Target, a cystatin domain-containing protein from the mayfly Cloeon dipterum: MSRVVCGGAAPARDASDEVQNVCDQVKPRVEQILGASLTQYRALKYRPQTVAGINYFVKVDTGNGNFLHLRIYKNLKGEVELSGLQEGKTELEEIEYFERHLNFD

Starting binder, a 115-residue nanobody (VHH): QVQLQESGGGLVQAGGSLRLSCAVSGITISEIPMYWYRQAPGKQRELVAIIRKSGKTRYADSAKGRFTISRDNTKNTVYLQMDNLKPEDTAVYYCNAYYGRKNYWGQGTQVTVSS

A model of the two together, with the target as the first chain:
Amino acid sequence: MSRVVCGGAAPARDASDEVQNVCDQVKPRVEQILGASLTQYRALKYRPQTVAGINYFVKVDTGNGNFLHLRIYKNLKGEVELSGLQEGKTELEEIEYFERHLNFD
Amino acid sequence: QVQLQESGGGLVQAGGSLRLSCAVSGITISEIPMYWYRQAPGKQRELVAIIRKSGKTRYADSAKGRFTISRDNTKNTVYLQMDNLKPEDTAVYYCNAYYGRKNYWGQGTQVTVSS
Repeated sequence: MSRVVCGGAAPARDASDEVQNVCDQVKPRVEQILGASLTQYRALKYRPQTVAGINYFVKVDTGNGNFLHLRIYKNLKGEVELSGLQEGKTELEEIEYFERHLNFD
Repeated sequence: QVQLQESGGGLVQAGGSLRLSCAVSGITISEIPMYWYRQAPGKQRELVAIIRKSGKTRYADSAKGRFTISRDNTKNTVYLQMDNLKPEDTAVYYCNAYYGRKNYWGQGTQVTVSS
């Protein structure tokens, strides 16, 4: 029952300072997976999903026409973890739900 | 308790070399990737080098061809060999590990490269 309800994310909305803060907390992990420092790292749009905590699906502008989609889990204790990363996104591509997946080593 | 402790920093003339060490306790470094970062005054911290569990390495463009990350699994220690140093390499260098969904950082070691 809850799995069907939790499968949907709310409509996309503009990222707030709160969403940027959540993204900042996982920035080292994003860099570790990409193998590169990110000098530009600005959250643009996001979709929240209520679970036991919150999943954030966030479109991030990394400059030079490059965009990432991040999946970030914030648990009920407020601890933040990167749970998914998609590279090679375009500016017009909408942020959507995607499955947990980190392809690293 | 996870601890990372960097050493080997210091003052060196441009063109010189240094070897940094990171002694790690509380984690077995052969089972996870290890990282070196650096931060110059007034700048963002930047990723410098990666050594993966497999032993494969990756470097920032600014470090390629000059820096070598390695490890000694028997000493649980990670190294950064820095050759042909430039004043632009002046920074505090940090060892880093991601373990148990947390990032762990050492205290840093200062590297100062004089012209």

The site comprises a target helix spanning Lys27 to Leu34, the following Gly35–Ser37 loop, Glu81 on a strand, and the C-terminal Phe104 and Asp105. Residues are numbered sequentially along each chain, not by an antibody scheme. All structures and binding outcomes here are computed; none comes from measurement.

Initially, binder Tyr35, Asn96 and Asn103 meet target Gln32, while binder Tyr98 and Trp105 lie against Arg29 and Pro28, respectively. Binder Leu47, Ile50 and Arg58 cover the Gly35 loop, Pro33 and Arg52 reach the target's C-terminus, and Arg101 pairs with target Glu81. All mutations are in the binder, and each trial is made on, and compared with, the current lead, the best design so far.

## Trial 1

I50Y sharply decreases predicted affinity. Ile50, in CDR2, rests against target Gly35, whereas the tyrosine variant cannot be reliably placed on the target. Glycine lets a partner approach the backbone closely, and there may be no room for a large ring. The starting design remains the lead.

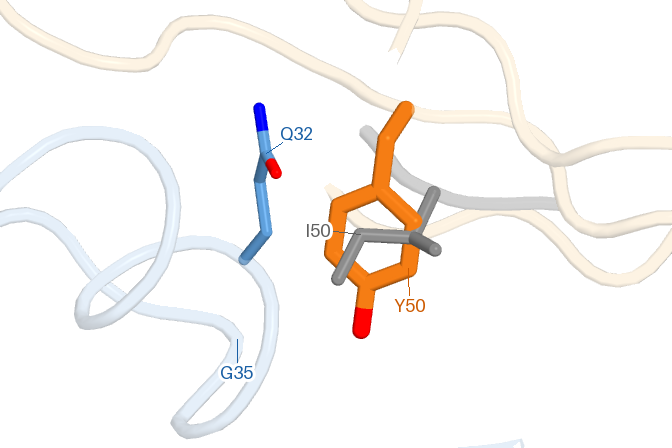
I50Y near target Gln32 and Gly35, with the old side chain gray, the new one orange and target residues blue. These views use one predicted model apiece and draw its polar contacts as dashes; the text follows the consensus of the predictions, so the two can differ.

## Trial 2

R52H/R58Q/Y98Q is predicted to bind far more weakly and is dropped. In the lead, Arg52 touches target Asp105, Arg58 hydrogen-bonds to the backbone of Leu34 and Gly35, and Tyr98 lies against Arg29. The variant shortens both arginines and removes the ring, leaving no dependable binding geometry and no single identifiable cause.

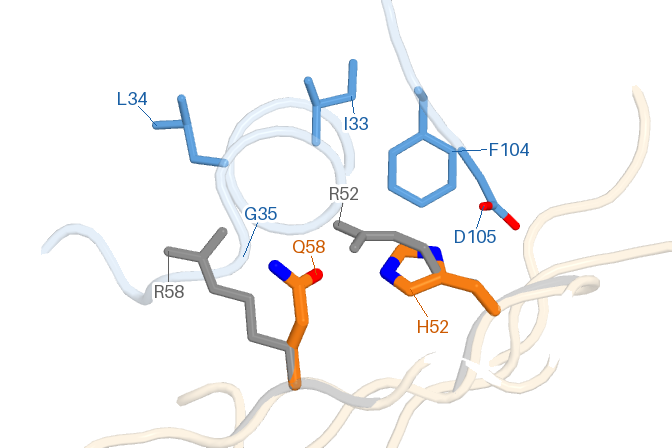
R58Q and R52H overlaid on the lead's pose, near target Leu34, Gly35, Phe104 and Asp105.

## Trial 3

S54K leaves predicted binding essentially unchanged. Neither serine nor lysine at this CDR2 position keeps a stable target contact, so the added charge apparently finds no partner. Ser54 stays.

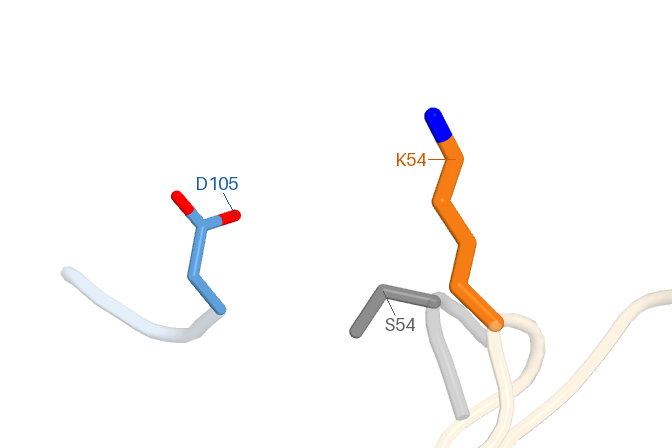
S54K with target Asp105.

## Trial 4

With R58H, predicted affinity increases. Histidine gives up the hydrogen bond to the backbone of target Leu34 but still touches Gly35 and bonds to its backbone. Binder Tyr37 gains a hydrogen bond to target Glu31, and binder Leu47 trades contact with Gly35 for Glu31 and Ser37. Binder Arg101 loses close packing with Glu81 but keeps the salt bridge.

The more compact residue may let the framework settle against the helix. This variant becomes the current lead.

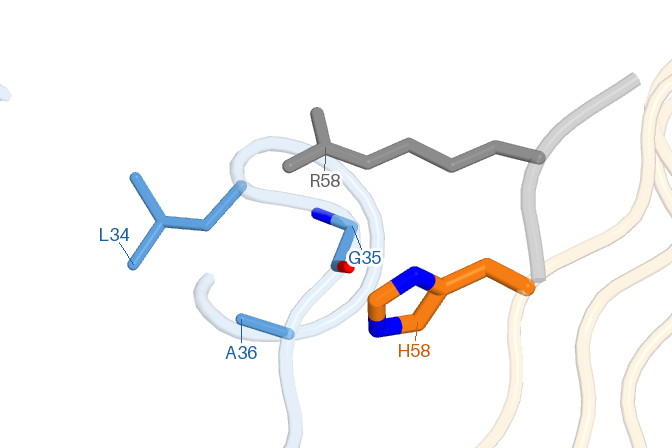
R58H beside target Leu34, Gly35 and Ala36.

## Trial 5

Predicted binding is much weaker for R52I/Y98D/R101N, which is set aside. In the current lead, Arg52 and Arg101 form salt bridges with target Asp105 and Glu81, and Tyr98 contacts Arg29. The variant's placement is uncertain. Losing both ion pairs and a ring could explain this, despite the possibility of aspartate pairing with Arg29.

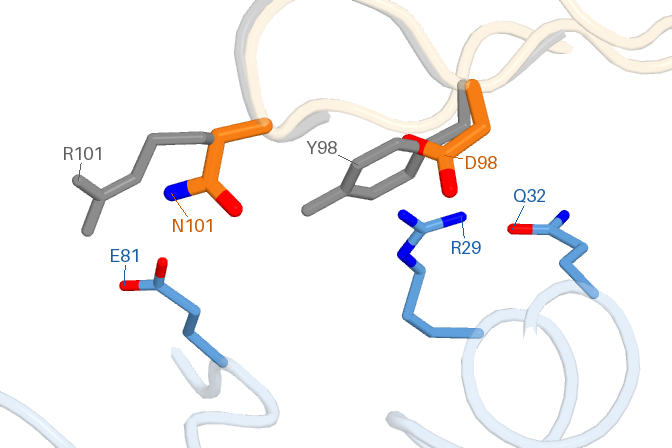
Y98D and R101N overlaid on the lead's pose, with target Arg29, Gln32 and Glu81.

## Trial 6

Y35R/R52I/Y98N causes a steep fall in predicted affinity and is not kept. It removes the rings lying against target Gln32 and Arg29, along with the charge that pairs with Asp105. No reliable complex emerges. An arginine in CDR1 near target Arg29 might also add repulsion.

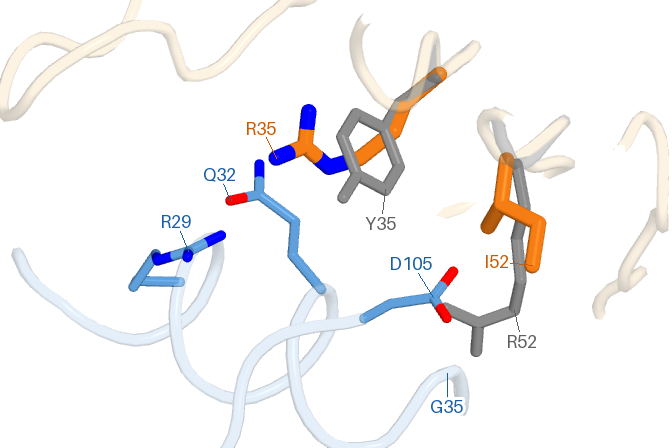
Y35R and R52I overlaid on the lead's pose, near target Arg29, Gln32, Gly35 and Asp105.

## Trial 7

H58P/Y98F is predicted to bind more weakly, so the lead stands. Phe98 preserves the contact with target Arg29, but Pro58 loses both the packing and the hydrogen bond at Gly35. Proline, which cannot donate a hydrogen bond and constrains the backbone, is the likelier cause, although it is not tested alone.

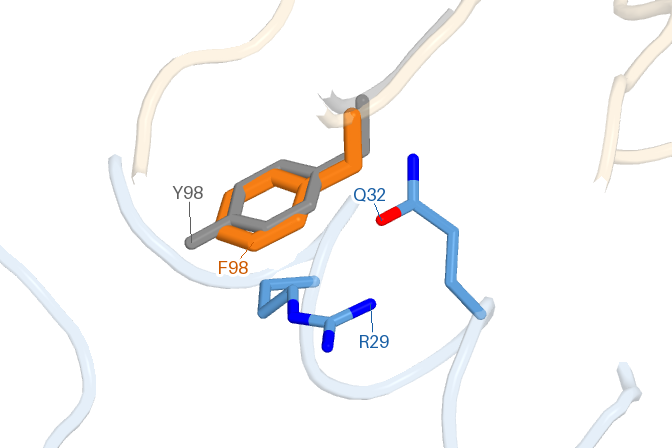
Y98F beside target Arg29 and Gln32.

## Trial 8

For Y35E/R52H/N103Q, predicted affinity drops greatly, and the lead is retained. Tyr35 and Asn103 both engage target Gln32 in the lead, while Arg52 pairs with Asp105. The variant has no well-defined pose. Glutamate lacks tyrosine's broad face and histidine is mostly uncharged, so either could contribute.

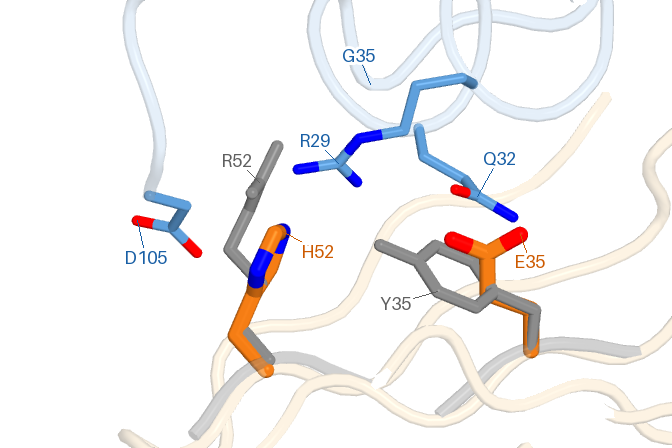
R52H and Y35E overlaid on the lead's pose, near target Arg29, Gln32, Gly35 and Asp105.

## Trial 9

Y35W/I50L gives far weaker predicted binding and is discarded. Both mutations conserve chemical class, yet the contacts with target Gln32 and Gly35 give way to an uncertain arrangement. Tryptophan is larger than tyrosine and leucine branches differently from isoleucine, suggesting that shape matters at one or both positions.

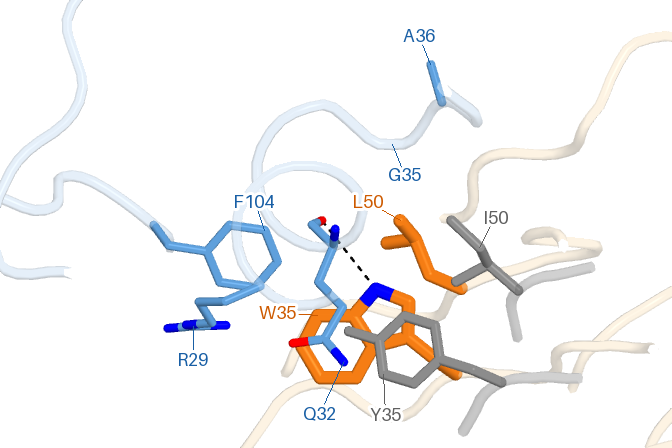
Y35W and I50L among target Arg29, Gln32, Gly35, Ala36 and Phe104.

## Trial 10

R52T/H58N/Y98F lowers predicted affinity substantially and is not adopted. Threonine cannot reproduce the salt bridge to target Asp105, and asparagine offers Gly35 less surface than histidine. The complex is too uncertain to assign new contacts. Since Phe98 still reaches Arg29 in trial 7, suspicion falls mainly on the CDR2 mutations.

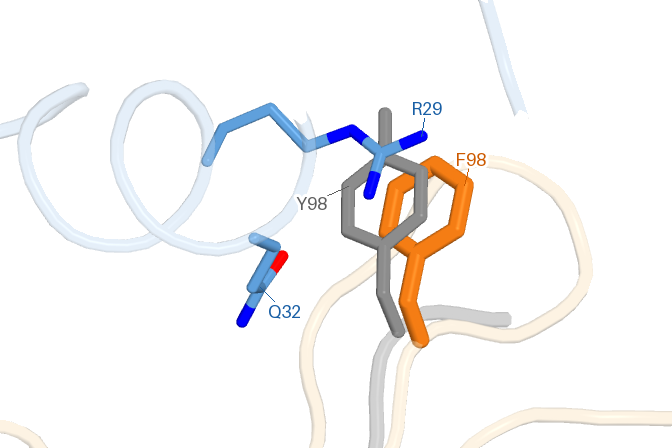
Y98F overlaid on the lead's pose, with target Arg29 and Gln32.

## Trial 11

The Y35D/Y98M variant is predicted to bind much more weakly and is dropped. The tyrosines against target Gln32 and Arg29 become a short acid and a flexible chain, and no clear binding mode remains. This stretch of helix may need flat aromatic surfaces.

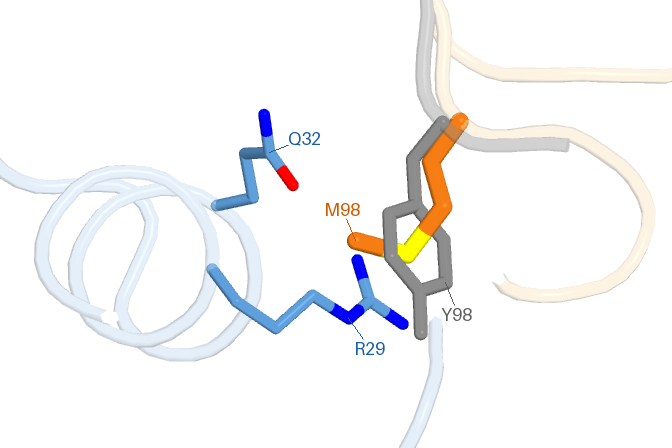
Y98M overlaid on the lead's pose, with target Arg29 and Gln32.

## Trial 12

With I50L/R101G, predicted affinity decreases sharply, leaving the lead in place. The mutations reshape the side chain against target Gly35 and remove the salt bridge to Glu81. As in trial 9, a Leu50 variant cannot be placed with confidence, but again a second mutation clouds the cause.

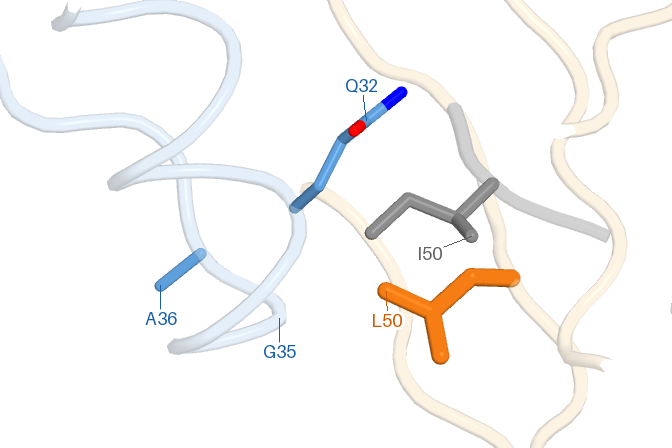
I50L near target Gln32, Gly35 and Ala36.

## Trial 13

I50T/H58N/N96E also yields far weaker predicted binding and is set aside. Two residues covering target Gly35 become smaller and polar, and the amide that hydrogen-bonds to Gln32 becomes a longer acid. The pose is unresolved; poorer coverage of the loop and a partly buried charge are both plausible reasons.

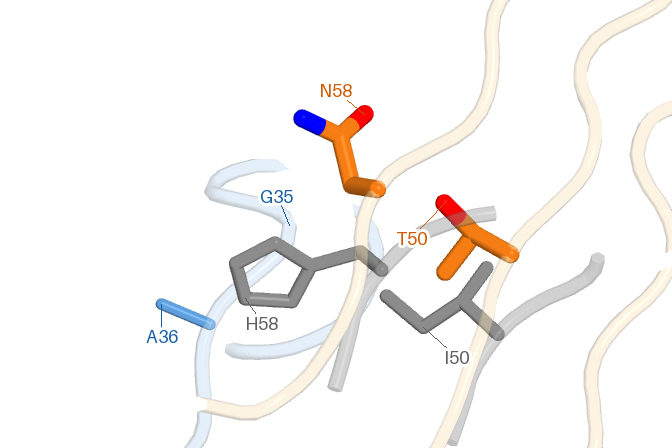
H58N and I50T beside target Gly35 and Ala36.

## Trial 14

Y35N/Y98D brings a large decrease in predicted affinity and is not kept. Small polar groups replace the rings at target Gln32 and Arg29, and the binder has no dependable placement. As in trial 5, offering Arg29 an opposite charge does not rescue the variant.

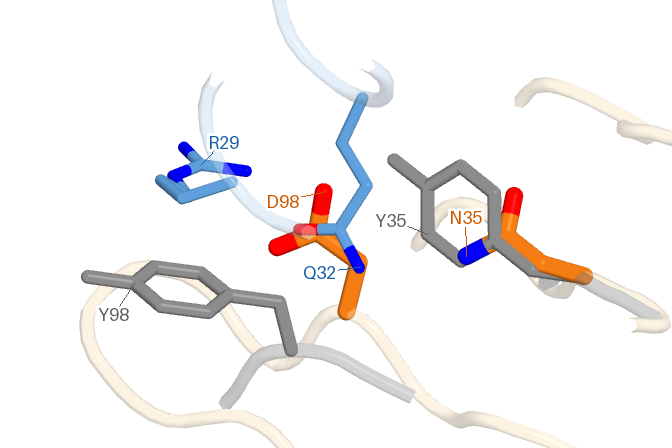
Y98D and Y35N overlaid on the lead's pose, with target Arg29 and Gln32.

## Trial 15

P33G/Y98F is predicted to bind more tightly. Phe98 keeps the contact with target Arg29, so the hydroxyl appears dispensable. Pro33 has no stable target contact in the current lead, nor does the glycine replacing it. However, binder Arg52 gains hydrogen bonds to the backbone of target Gln32 and Ile33, while binder Gln44 loses one to Lys27.

Removing proline from CDR1 may give Arg52 room to reach the end of the helix, though neither mutation is isolated. Both enter the new lead.

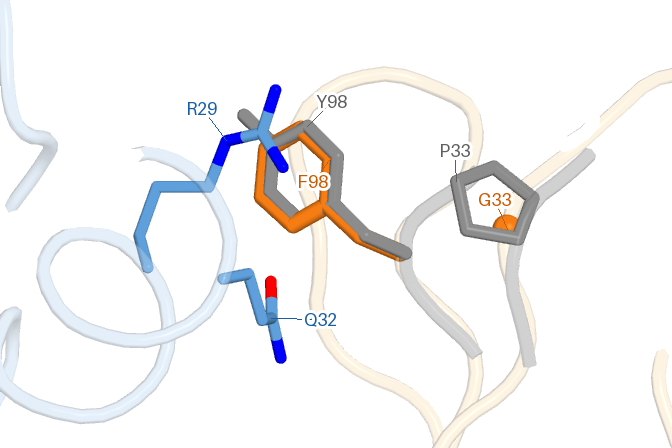
Y98F and P33G, with target Arg29 and Gln32.

## Trial 16

Y35F decreases predicted affinity. The ring still lies against target Gln32, and binder Leu47 even gains contact with Ala36, so the contacts do not explain the loss. The hydroxyl may suit these polar surroundings. Tyr35 is retained.

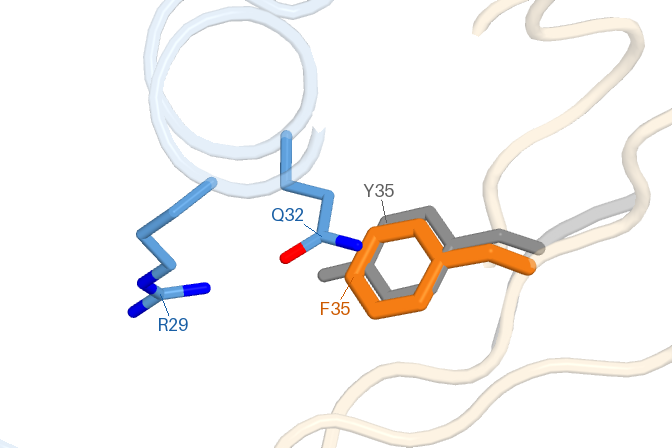
Y35F beside target Arg29 and Gln32.

## Trial 17

Predicted binding is about the same with K102R. This CDR3 position keeps its positive charge and has no persistent target contact with either residue. The lead is unchanged.

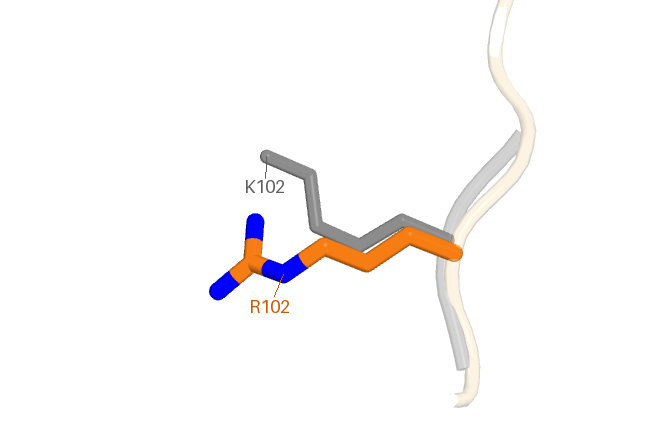
K102R, with no target residue close enough to be drawn.

## Trial 18

H58I/K102R/N103Q makes predicted binding stronger. His58 by now only touches target Gly35, without a hydrogen bond, and isoleucine maintains that contact with a nonpolar surface. Gln103 preserves the hydrogen bond to target Gln32, and binder Tyr37 gains another to the same residue. Arg102 makes no lasting contact.

Because K102R alone is neutral, the gain probably comes from H58I, N103Q or both. All three are carried forward.

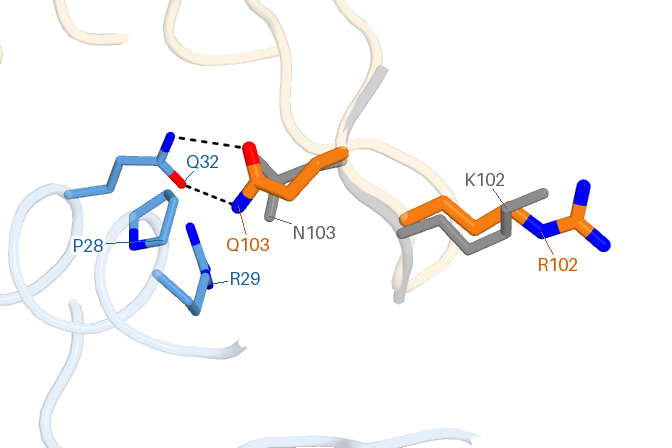
N103Q and K102R, with target Pro28, Arg29 and Gln32.

## Trial 19

R101G is predicted to bind more weakly and is not adopted. Glycine loses the salt bridge to target Glu81 and makes no stable contact in its place, suggesting that this ion pair contributes. The decrease is milder than for I50L/R101G, which hints at a cost from Leu50 there, although the leads differ.

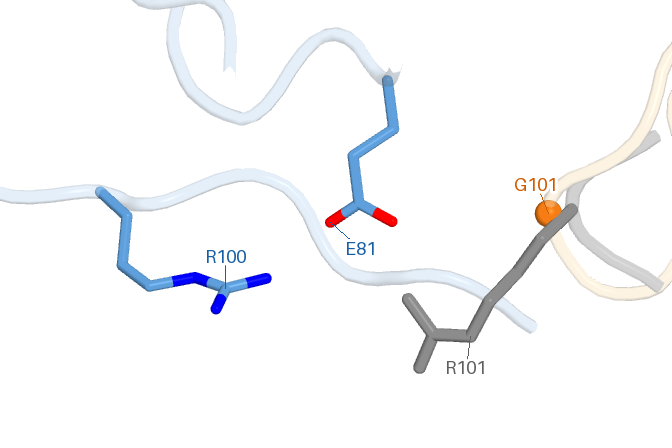
R101G with target Glu81 and Arg100.

## What the target wants

The best design overall comes from trial 18 and carries P33G/R58I/Y98F/K102R/N103Q relative to the start. It is predicted to bind far more tightly, and its interface is modelled with confidence.

Final sequence: QVQLQESGGGLVQAGGSLRLSCAVSGITISEIGMYWYRQAPGKQRELVAIIRKSGKTIYADSAKGRFTISRDNTKNTVYLQMDNLKPEDTAVYYCNAFYGRRQYWGQGTQVTVSS

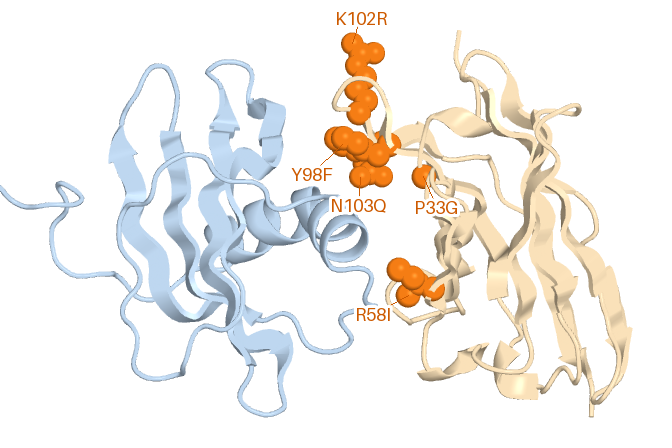
The final complex, with the target pale blue, the binder pale orange and side chains that differ from the start as orange spheres.

The predictions favor surrounding target Gln32 with neutral hydrogen-bonding groups: binder Tyr37, which also bonds to Glu31, and the amides Asn96 and Gln103. Binder Tyr35 lies against the same glutamine and does better than even phenylalanine. Along the helix, an aromatic residue at binder position 98 suits Arg29, and binder Trp105 covers Pro28.

At target Gly35, the predictions favor close, compact packing from binder Ile50 and from isoleucine or histidine at 58, with binder Leu47 against Glu31 and Ser37. They also favor two binder arginines: Arg101 pairing with Glu81, and Arg52, alongside Gly33, reaching the backbone of Gln32 and touching Phe104. The mutations tried alone at binder positions 54 and 102 make little difference.

The clearest changes to avoid are a bulky ring at binder position 50 and loss of the Tyr35 hydroxyl or the Arg101 side chain. Replacing Arg52, removing the ring at 98, and placing leucine at 50 or proline at 58 also accompany weaker predicted binding, though only in combination with other mutations.